The target was the TraR/DksA C4-type zinc finger protein from Shewanella.

Target sequence: MNNNSVRQVLSEVEADLRADLERQQISQLGSLASSATISELIEMLTQLKRCDDSLFIQLTKLDAAYCQLDIGMYGLCADCESEIESHRLQQDPLEQRCAACSAEFYHQHRQELRLTH

Starting minibinder sequence: MDDEEEERELARLFIRFRRLAEKRGIIITYSRRKLAMEYIGESGIKMGKEFSEITDEDLEKIIDDFMKAIQ

Predicted structure:
């Protein structure tokens, strides 16, 4: 998939996420949400302490995907730089990690949660 | 060109920098990419290190400095 095709897919994901954000009717964003970049939305939501839900997580992954695309590293694992498996990118165009690094990241998060109990 | 290779090496450092920050629960957005890359480059000069010599330990210290600067 070339960069133009990837950018088209990301723009479709962006449109879906912006529609989801609009449906949440976050009054503190007001009209600024429509003109804000993805990075600006993340920063605004962080200031509003709206940073623990699925929408926020997807926005951060989209932001990272755009960044990776612009620097020529889209589709490379953020942890080990190996190519992310094609089936993982087909299922989730925002995927940041190969299967192995994703499994290690998930394992670390489970251990941290257990320790805070 | 050497300038293009240097820029690509700095981009690789930025990806490692952002990855290490993420493990600490810190999100460095794309809009802060240029500022972060400037901090990494300046830190390398102060350390007397080429970009290829910058370690994850070095990057962790640079993350600390960067977070102080943007707070």
């Amino acid at each position: 998939m070339n960069n133009n095709s990837v950018r088209q897919v990301l723009s479709e994901v962006e449109a879906d996420l912006r529609a989801d954000l609009e449906r949440q009717q976050i009054s503190q964003l007001g009209s600024l949400a429509s003109s804000a970049t993805i990075s600006e939305l993340i920063e605004m939501l962080t200031q509003l302490k709206r940073c623990d839900d699925s929408l926020f997580i997807q926005l951060t992954k989209l932001d990272a995907a755009y960044c990776q695309l612009d620097i020529g590293m889209y589709g490379l694992c953020a942890d080990c730089e190996s190519e992310i498996e094609s089936h993982r990118l087909q299922q989730d165009p925002l995927e940041q990690r190969c299967a192995a690094c994703s499994a290690e990241f998930y394992h670390q998060h489970r251990q941290e949660l257990r320790l805070t109990h | 060109m050497d300038d293009e290779e240097e820029e690509r090496e700095l981009a690789r450092l930025f990806i490692r920098f952002r990855r290490l920050a993420e493990k600490r629960g810190i999100i460095i957005t794309y809009s802060r990419r240029k500022l972060a890359m400037e901090y990494i480059g300046e830190s390398g000069i102060k350390m007397g290190k080429e970009f290829s010599e910058i370690t994850d330990e070095d990057l962790e210290k640079i993350i600390d400095d960067f977070m102080k600067a943007i707070q």

All structures and changes in binding described here were computational predictions, and none was checked by experiment.

## Step 1: Leu35

Replacing leucine 35 with isoleucine, in the binder's second helix, was predicted to be tolerated, with no real change in rank. Neither side chain kept a consistent contact with the target, so there was little at the interface to gain or lose. The starting design remained the running best.

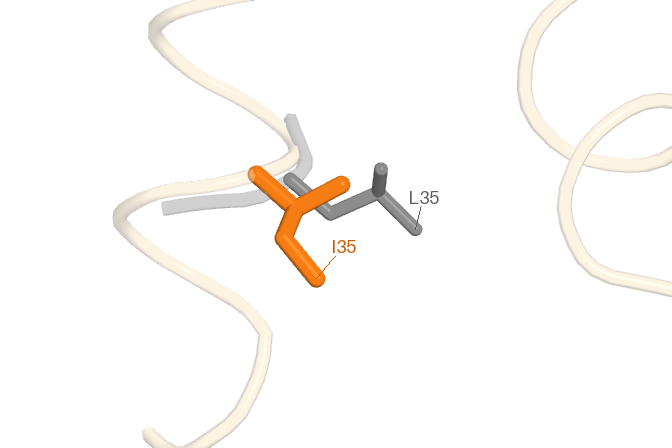
Leucine 35 (gray) to isoleucine (orange), with no target residue (blue in other close-ups) near enough to draw. Only one of the repeated predictions is pictured each time, with dashes for its possible hydrogen bonds; a bond that most other predictions lack is treated as absent in the text.

## Step 2: Thr29

Threonine 29 to serine, in the loop before the binder's second helix, weakened the modelled interaction. Threonine had rested against the target's Ser39 and Ile42 and hydrogen-bonded to Glu43, whereas the serine variant could not be placed reliably. Serine keeps the hydroxyl but lacks the methyl group, which suggested that nonpolar contact mattered here.

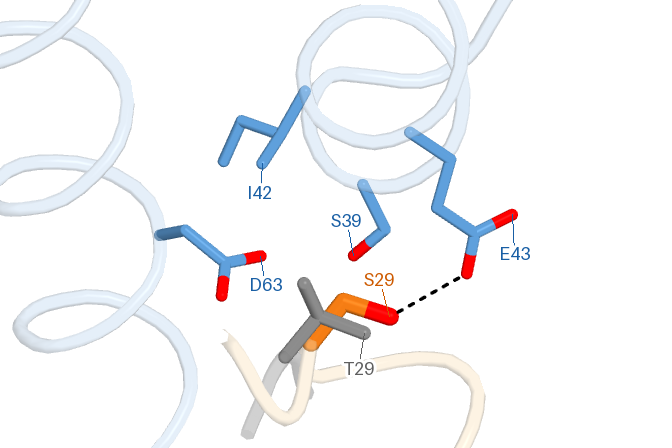
Threonine 29 to serine, beside target Ser39, Ile42, Glu43 and Asp63.

## Step 3: Phe14

Changing phenylalanine 14 to valine, in the binder's first helix, lowered the design's rank. The ring had lain against the target's Cys67, but valine found no lasting partner, probably because it was too short. Binder Ile27 also lost its contact with target Phe56, showing how a replacement can affect other positions.

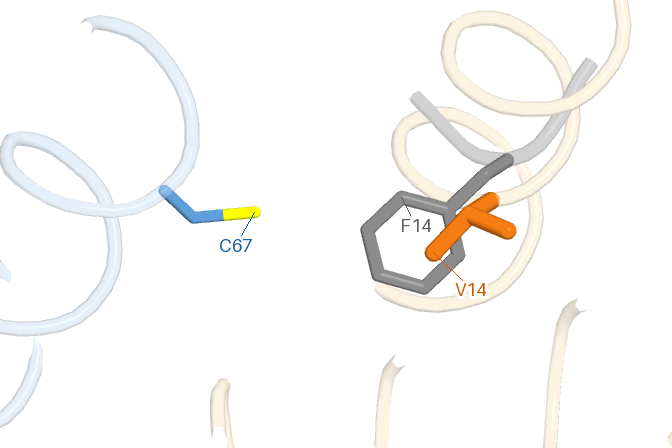
Phenylalanine 14 to valine, next to target Cys67.

## Step 4: Thr29

Threonine 29 to arginine was predicted to be severely damaging. The loop's fit against target Ser39, Ile42 and Glu43 gave way to an uncertain binding arrangement. A nearby glutamate can make arginine look attractive, but its bulky, charged tip may have suited the surface around Ile42 poorly.

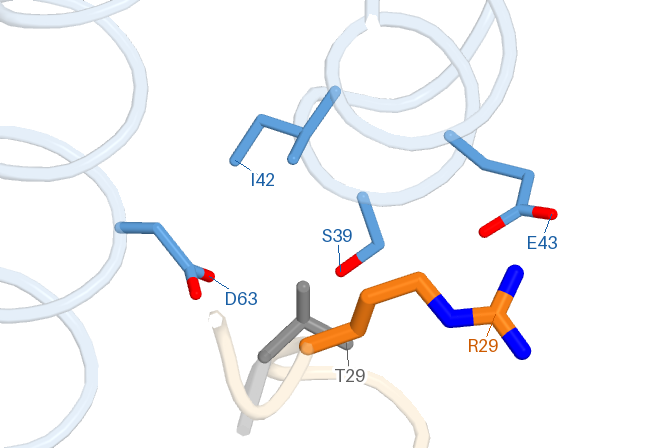
Threonine 29 to arginine, with target Ser39, Ile42, Glu43 and Asp63.

## Step 5: Thr29

With threonine 29 changed to lysine, the design ranked far lower than the running best. No dependable model of the complex emerged, so new contacts could not be read. As with arginine, any attraction to target Glu43 apparently failed to repay the cost of bringing a charge near Ile42.

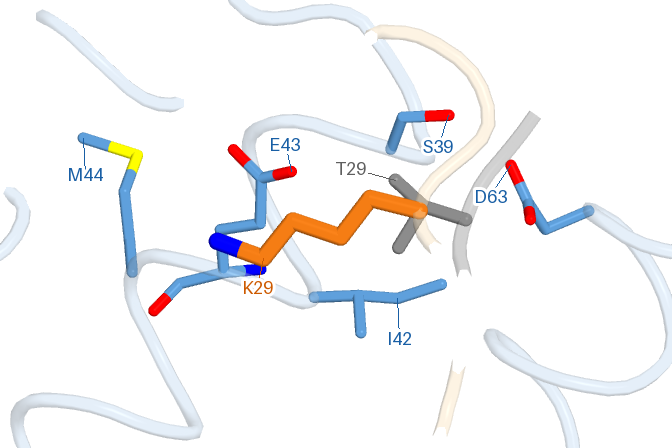
Threonine 29 to lysine, overlaid on the earlier design's pose, with target Ser39, Ile42, Glu43, Met44 and Asp63.

## Step 6: Arg32

Arginine 32 to histidine, in the binder's second helix, left the modelled interaction about as strong as before. A salt bridge to target Glu43 dwindled to a glancing contact. Salt bridges often contribute little when water competes for both charges, which may have been the case here.

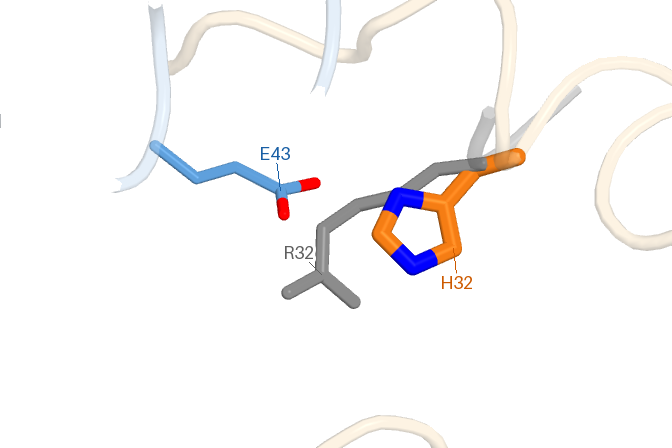
Arginine 32 to histidine, near target Glu43.

## Step 7: Arg18

The modelled interaction got weaker when arginine 18, in the binder's first helix, became isoleucine. Arginine had leaned on the target's Ala64, while isoleucine held no stable contact. Arginine offers a long packing surface as well as a charge, and the shorter, branched residue probably lacked that reach.

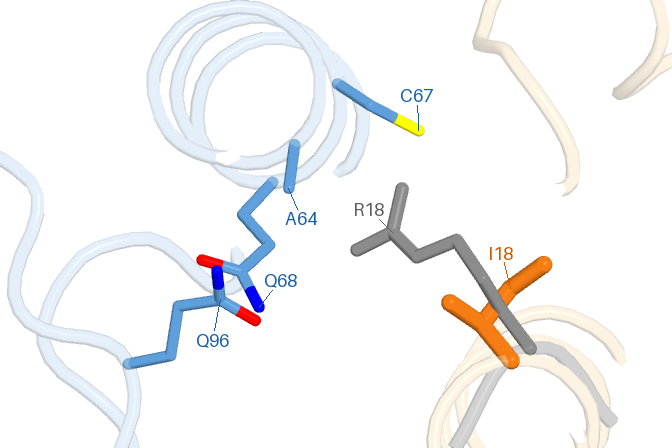
Arginine 18 to isoleucine, with target Ala64, Cys67, Gln68 and Gln96.

## Step 8: Ile28

Isoleucine 28 to leucine, in the binder's loop, ranked lower. Both residues only grazed target Asp63, so the contacts did not explain the loss. One possibility was that isoleucine, which branches next to the backbone, helped to set the loop's shape.

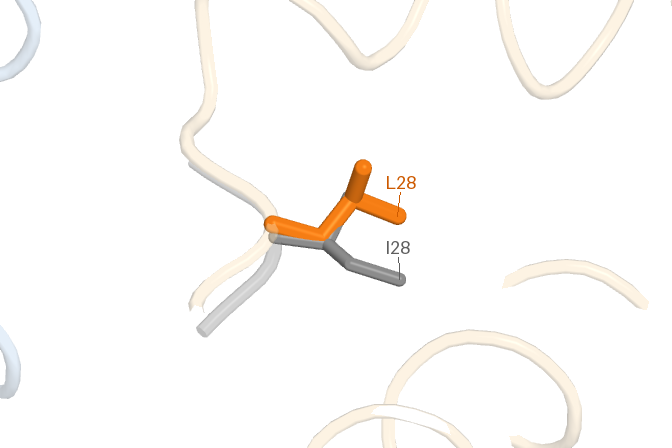
Isoleucine 28 to leucine, with no target residue close enough to be shown.

## Step 9: Arg12

Arginine 12 to lysine, in the binder's first helix, was predicted to be tolerated. The salt bridge with target Glu81 became a simple packing contact, and binder Ile15 picked up target Gln68. These shifts brought no net benefit, and the replacement was not kept.

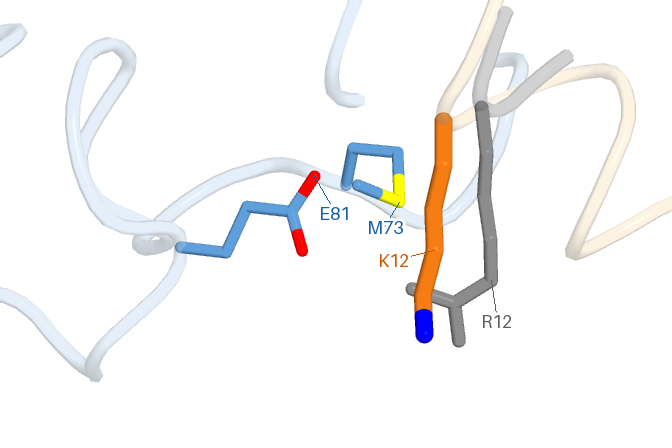
Arginine 12 to lysine, beside target Met73 and Glu81.

## Step 10: Ile27

Changing isoleucine 27 to glutamate, in the binder's loop, made the modelled interaction much weaker. Isoleucine had nestled against target Phe56, and with glutamate the binder's placement became unreliable. A carboxylate is costly to strip of water, so it was probably a poor substitute in this hydrophobic contact.

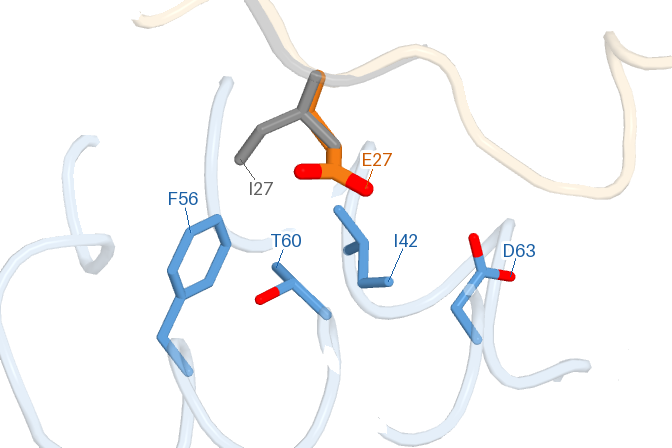
Isoleucine 27 to glutamate, with target Ile42, Phe56, Thr60 and Asp63.

## Step 11: Arg32

Arginine 32 to phenylalanine ranked about level with the running best. The ring merely brushed target Glu43, where arginine had formed a salt bridge, and binder Ile15 gained a contact with target Gln68. This was a second sign that the bridge was dispensable.

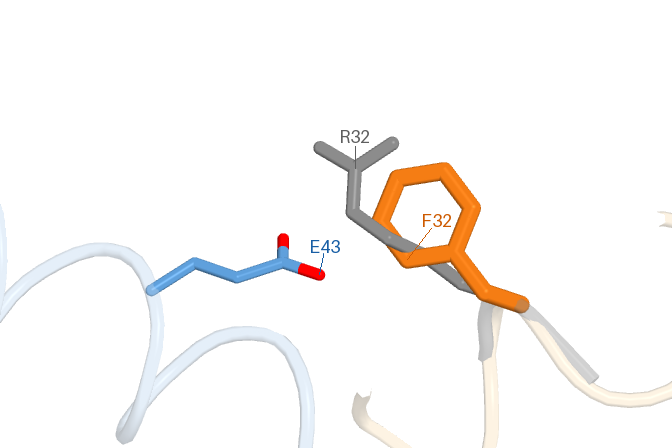
Arginine 32 to phenylalanine, near target Glu43.

## Step 12: Arg32

Arginine 32 to glutamate, a charge reversal, was predicted to be tolerated. It put a negative charge close to target Glu43 in place of the salt bridge. Meanwhile, binder Ile15 gained target Ala78, and binder Thr29 lost target Ile42. Position 32 seemed largely indifferent to chemistry, perhaps because water screened its side chain.

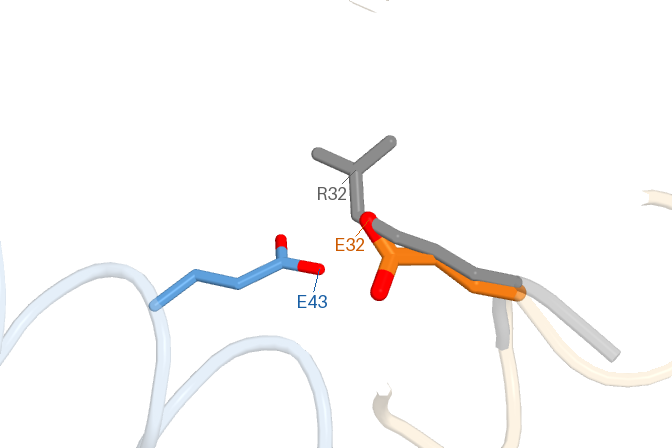
Arginine 32 to glutamate, next to target Glu43.

## Step 13: Ile28

The design ranked far lower after isoleucine 28 was changed to tryptophan. Isoleucine had scarcely met target Asp63, yet the variant yielded no trustworthy bound structure. Together with the leucine result, this suggested a shape requirement in the loop that a large ring could not satisfy.

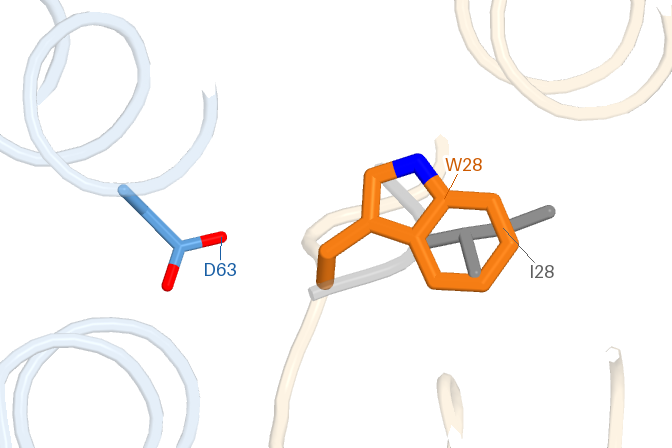
Isoleucine 28 to tryptophan, overlaid on the earlier design's pose, near target Asp63.

## Step 14: Arg18

Arginine 18 to glutamate was predicted to be damaging. Packing against target Ala64 shrank to a marginal touch. Both isoleucine and glutamate had shortened this side chain and removed its positive charge, so either property, or both, could have mattered.

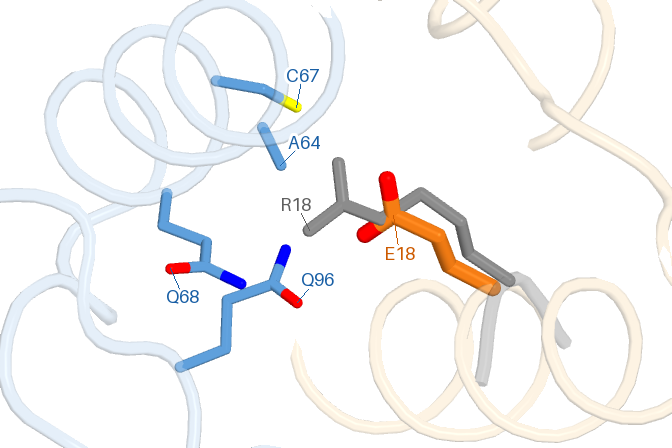
Arginine 18 to glutamate, with target Ala64, Cys67, Gln68 and Gln96.

## Step 15: Thr29

Threonine 29 to histidine greatly weakened the modelled interaction. The variant could not be positioned with confidence, leaving nothing to compare with threonine's contacts at target Ser39, Ile42 and Glu43. A rigid, polar ring plausibly matched this partly nonpolar site badly.

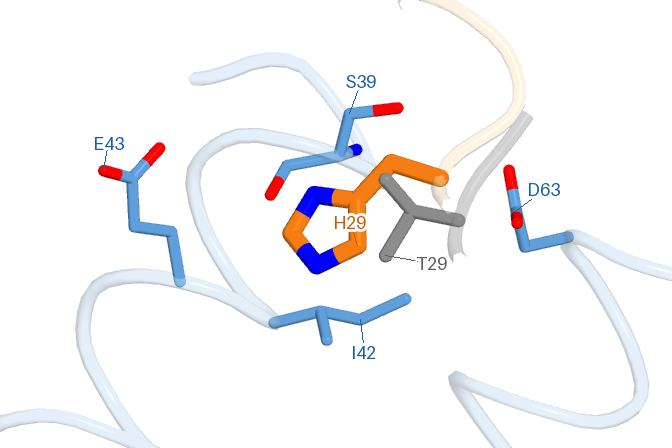
Threonine 29 to histidine, beside target Ser39, Ile42, Glu43 and Asp63.

## Step 16: Ile15

Isoleucine 15 to tyrosine, in the binder's first helix, left the rank essentially unchanged. Isoleucine had touched target Ile71 and Met73, whereas tyrosine lay against Ala78. One packing arrangement seemed to substitute for the other, and the starting design was still the running best.

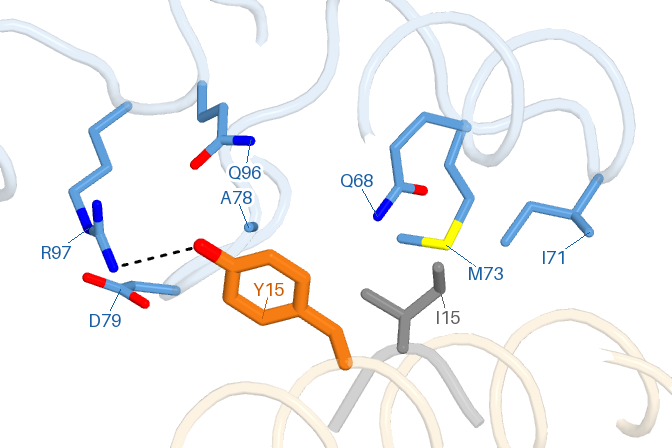
Isoleucine 15 to tyrosine, among target residues including Ile71, Met73 and Ala78.

## Step 17: Thr29

Threonine 29 to leucine was predicted to be advantageous, and this variant became the running best. Leucine sat against target Ile42 and Glu43, giving up threonine's hydrogen bond. Elsewhere, binder Phe14 gained target Ile71 and binder Ile15 gained target Ala78. Binder Tyr30 lost its backbone hydrogen bond to target Ser39, and binder Arg32 lost its salt bridge.

Since serine, arginine, lysine and histidine had all ranked lower, the likeliest reading was that this site rewarded aliphatic bulk more than a polar partner for target Glu43.

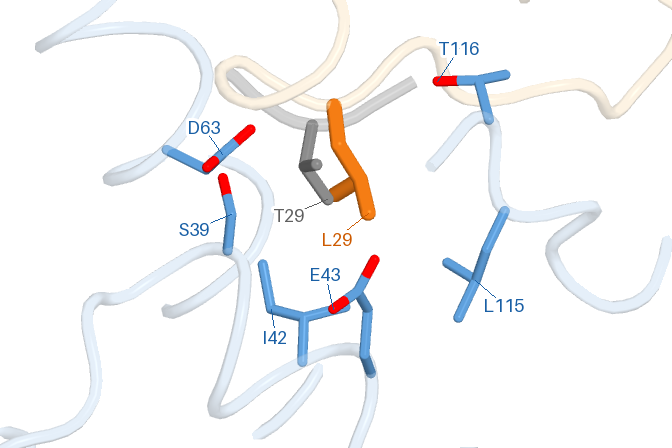
Threonine 29 to leucine, with target Ser39, Ile42, Glu43, Asp63, Leu115 and Thr116.

## Step 18: Tyr30

Tyrosine 30 to arginine, at the start of the binder's second helix, made the modelled interaction much stronger and joined Leu29 in the running best. Arginine preserved tyrosine's packing against target Tyr66 and Cys67 and the backbone hydrogen bond to Asp63, while the hydrogen bond to Asp70 became a salt bridge. Adding a charge pair without sacrificing packing probably explained the gain, and apparently outweighed any repulsion from the target's nearby Arg7.

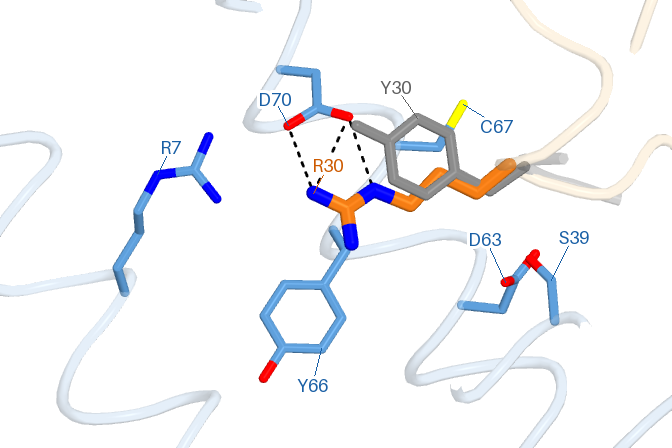
Tyrosine 30 to arginine, with target Arg7, Ser39, Asp63, Tyr66, Cys67 and Asp70.

## Step 19: Arg30

Arginine 30 to glutamine ranked lower than the running best, so arginine stayed. On the target, glutamine retained the backbone hydrogen bond to Asp63 and the contact with Cys67, but it lost Tyr66 and offered Asp70 only a hydrogen bond. Removing the like charge near target Arg7 did not appear to compensate. Charge and packing were lost together, so their contributions could not be separated.

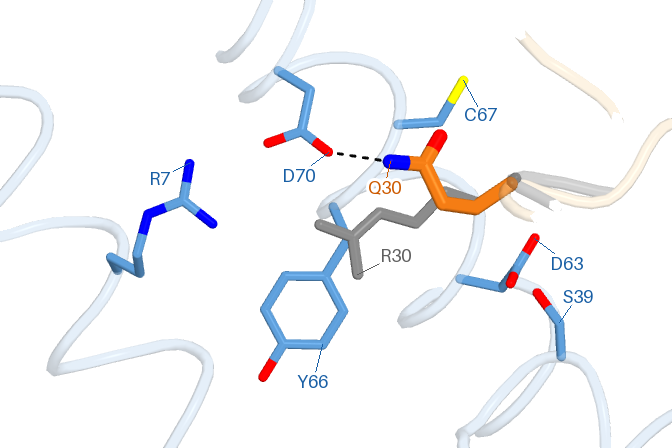
Arginine 30 to glutamine, beside target Arg7, Ser39, Asp63, Tyr66, Cys67 and Asp70.

## The final design

The best design overall carried two replacements, threonine 29 to leucine and tyrosine 30 to arginine, and ranked far higher than the start.

Final sequence: MDDEEEERELARLFIRFRRLAEKRGIIILRSRRKLAMEYIGESGIKMGKEFSEITDEDLEKIIDDFMKAIQ

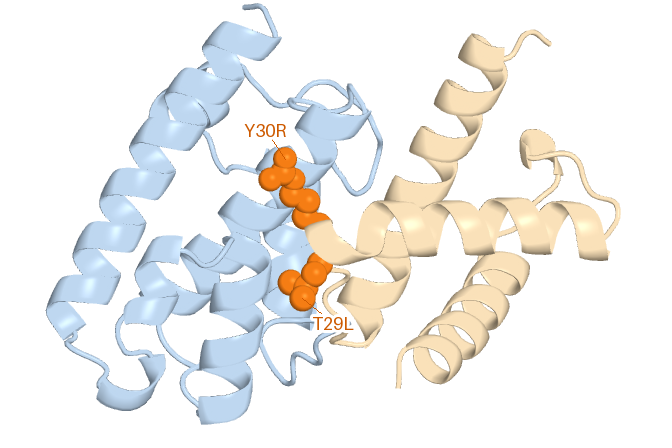
The final complex, with the target pale blue, the binder pale orange and the replaced side chains, Leu29 and Arg30, as orange spheres.

In this confidently modelled complex, the binder's loop ran along the target's C-terminal tail. Binder Gly25 and Ile27 made backbone-to-backbone hydrogen bonds with target Arg114, and Ile27 also paired with Thr116. The Ile27 side chain now lay against target Thr60, Leu113 and Leu115, while binder Phe66, Met67 and Ile70, in the third helix, gathered around target Thr116. No step tested these tail contacts separately.

## What the predictions favored

The predictions favored a binder anchored by its loop and the start of its second helix. Position 29 did best with an aliphatic leucine against target Ile42, and position 30 with an arginine that could lie along target Tyr66 and Cys67 while pairing with Asp70. They also favored keeping hydrophobic Ile27 and beta-branched Ile28 in the binder's loop. In the first helix, they preferred an aromatic ring at position 14 against target Cys67 and Ile71, and a long arginine at 18 reaching target Ala64.

Binder positions 12, 15, 32 and 35 accepted the replacements tried without improving. The changes to avoid, by these predictions, were above all arginine, lysine or histidine at 29, glutamate at 27 and tryptophan at 28. Smaller but clear penalties came with serine at 29, leucine at 28, glutamine in place of arginine at 30, and the shorter side chains tried at 14 and 18.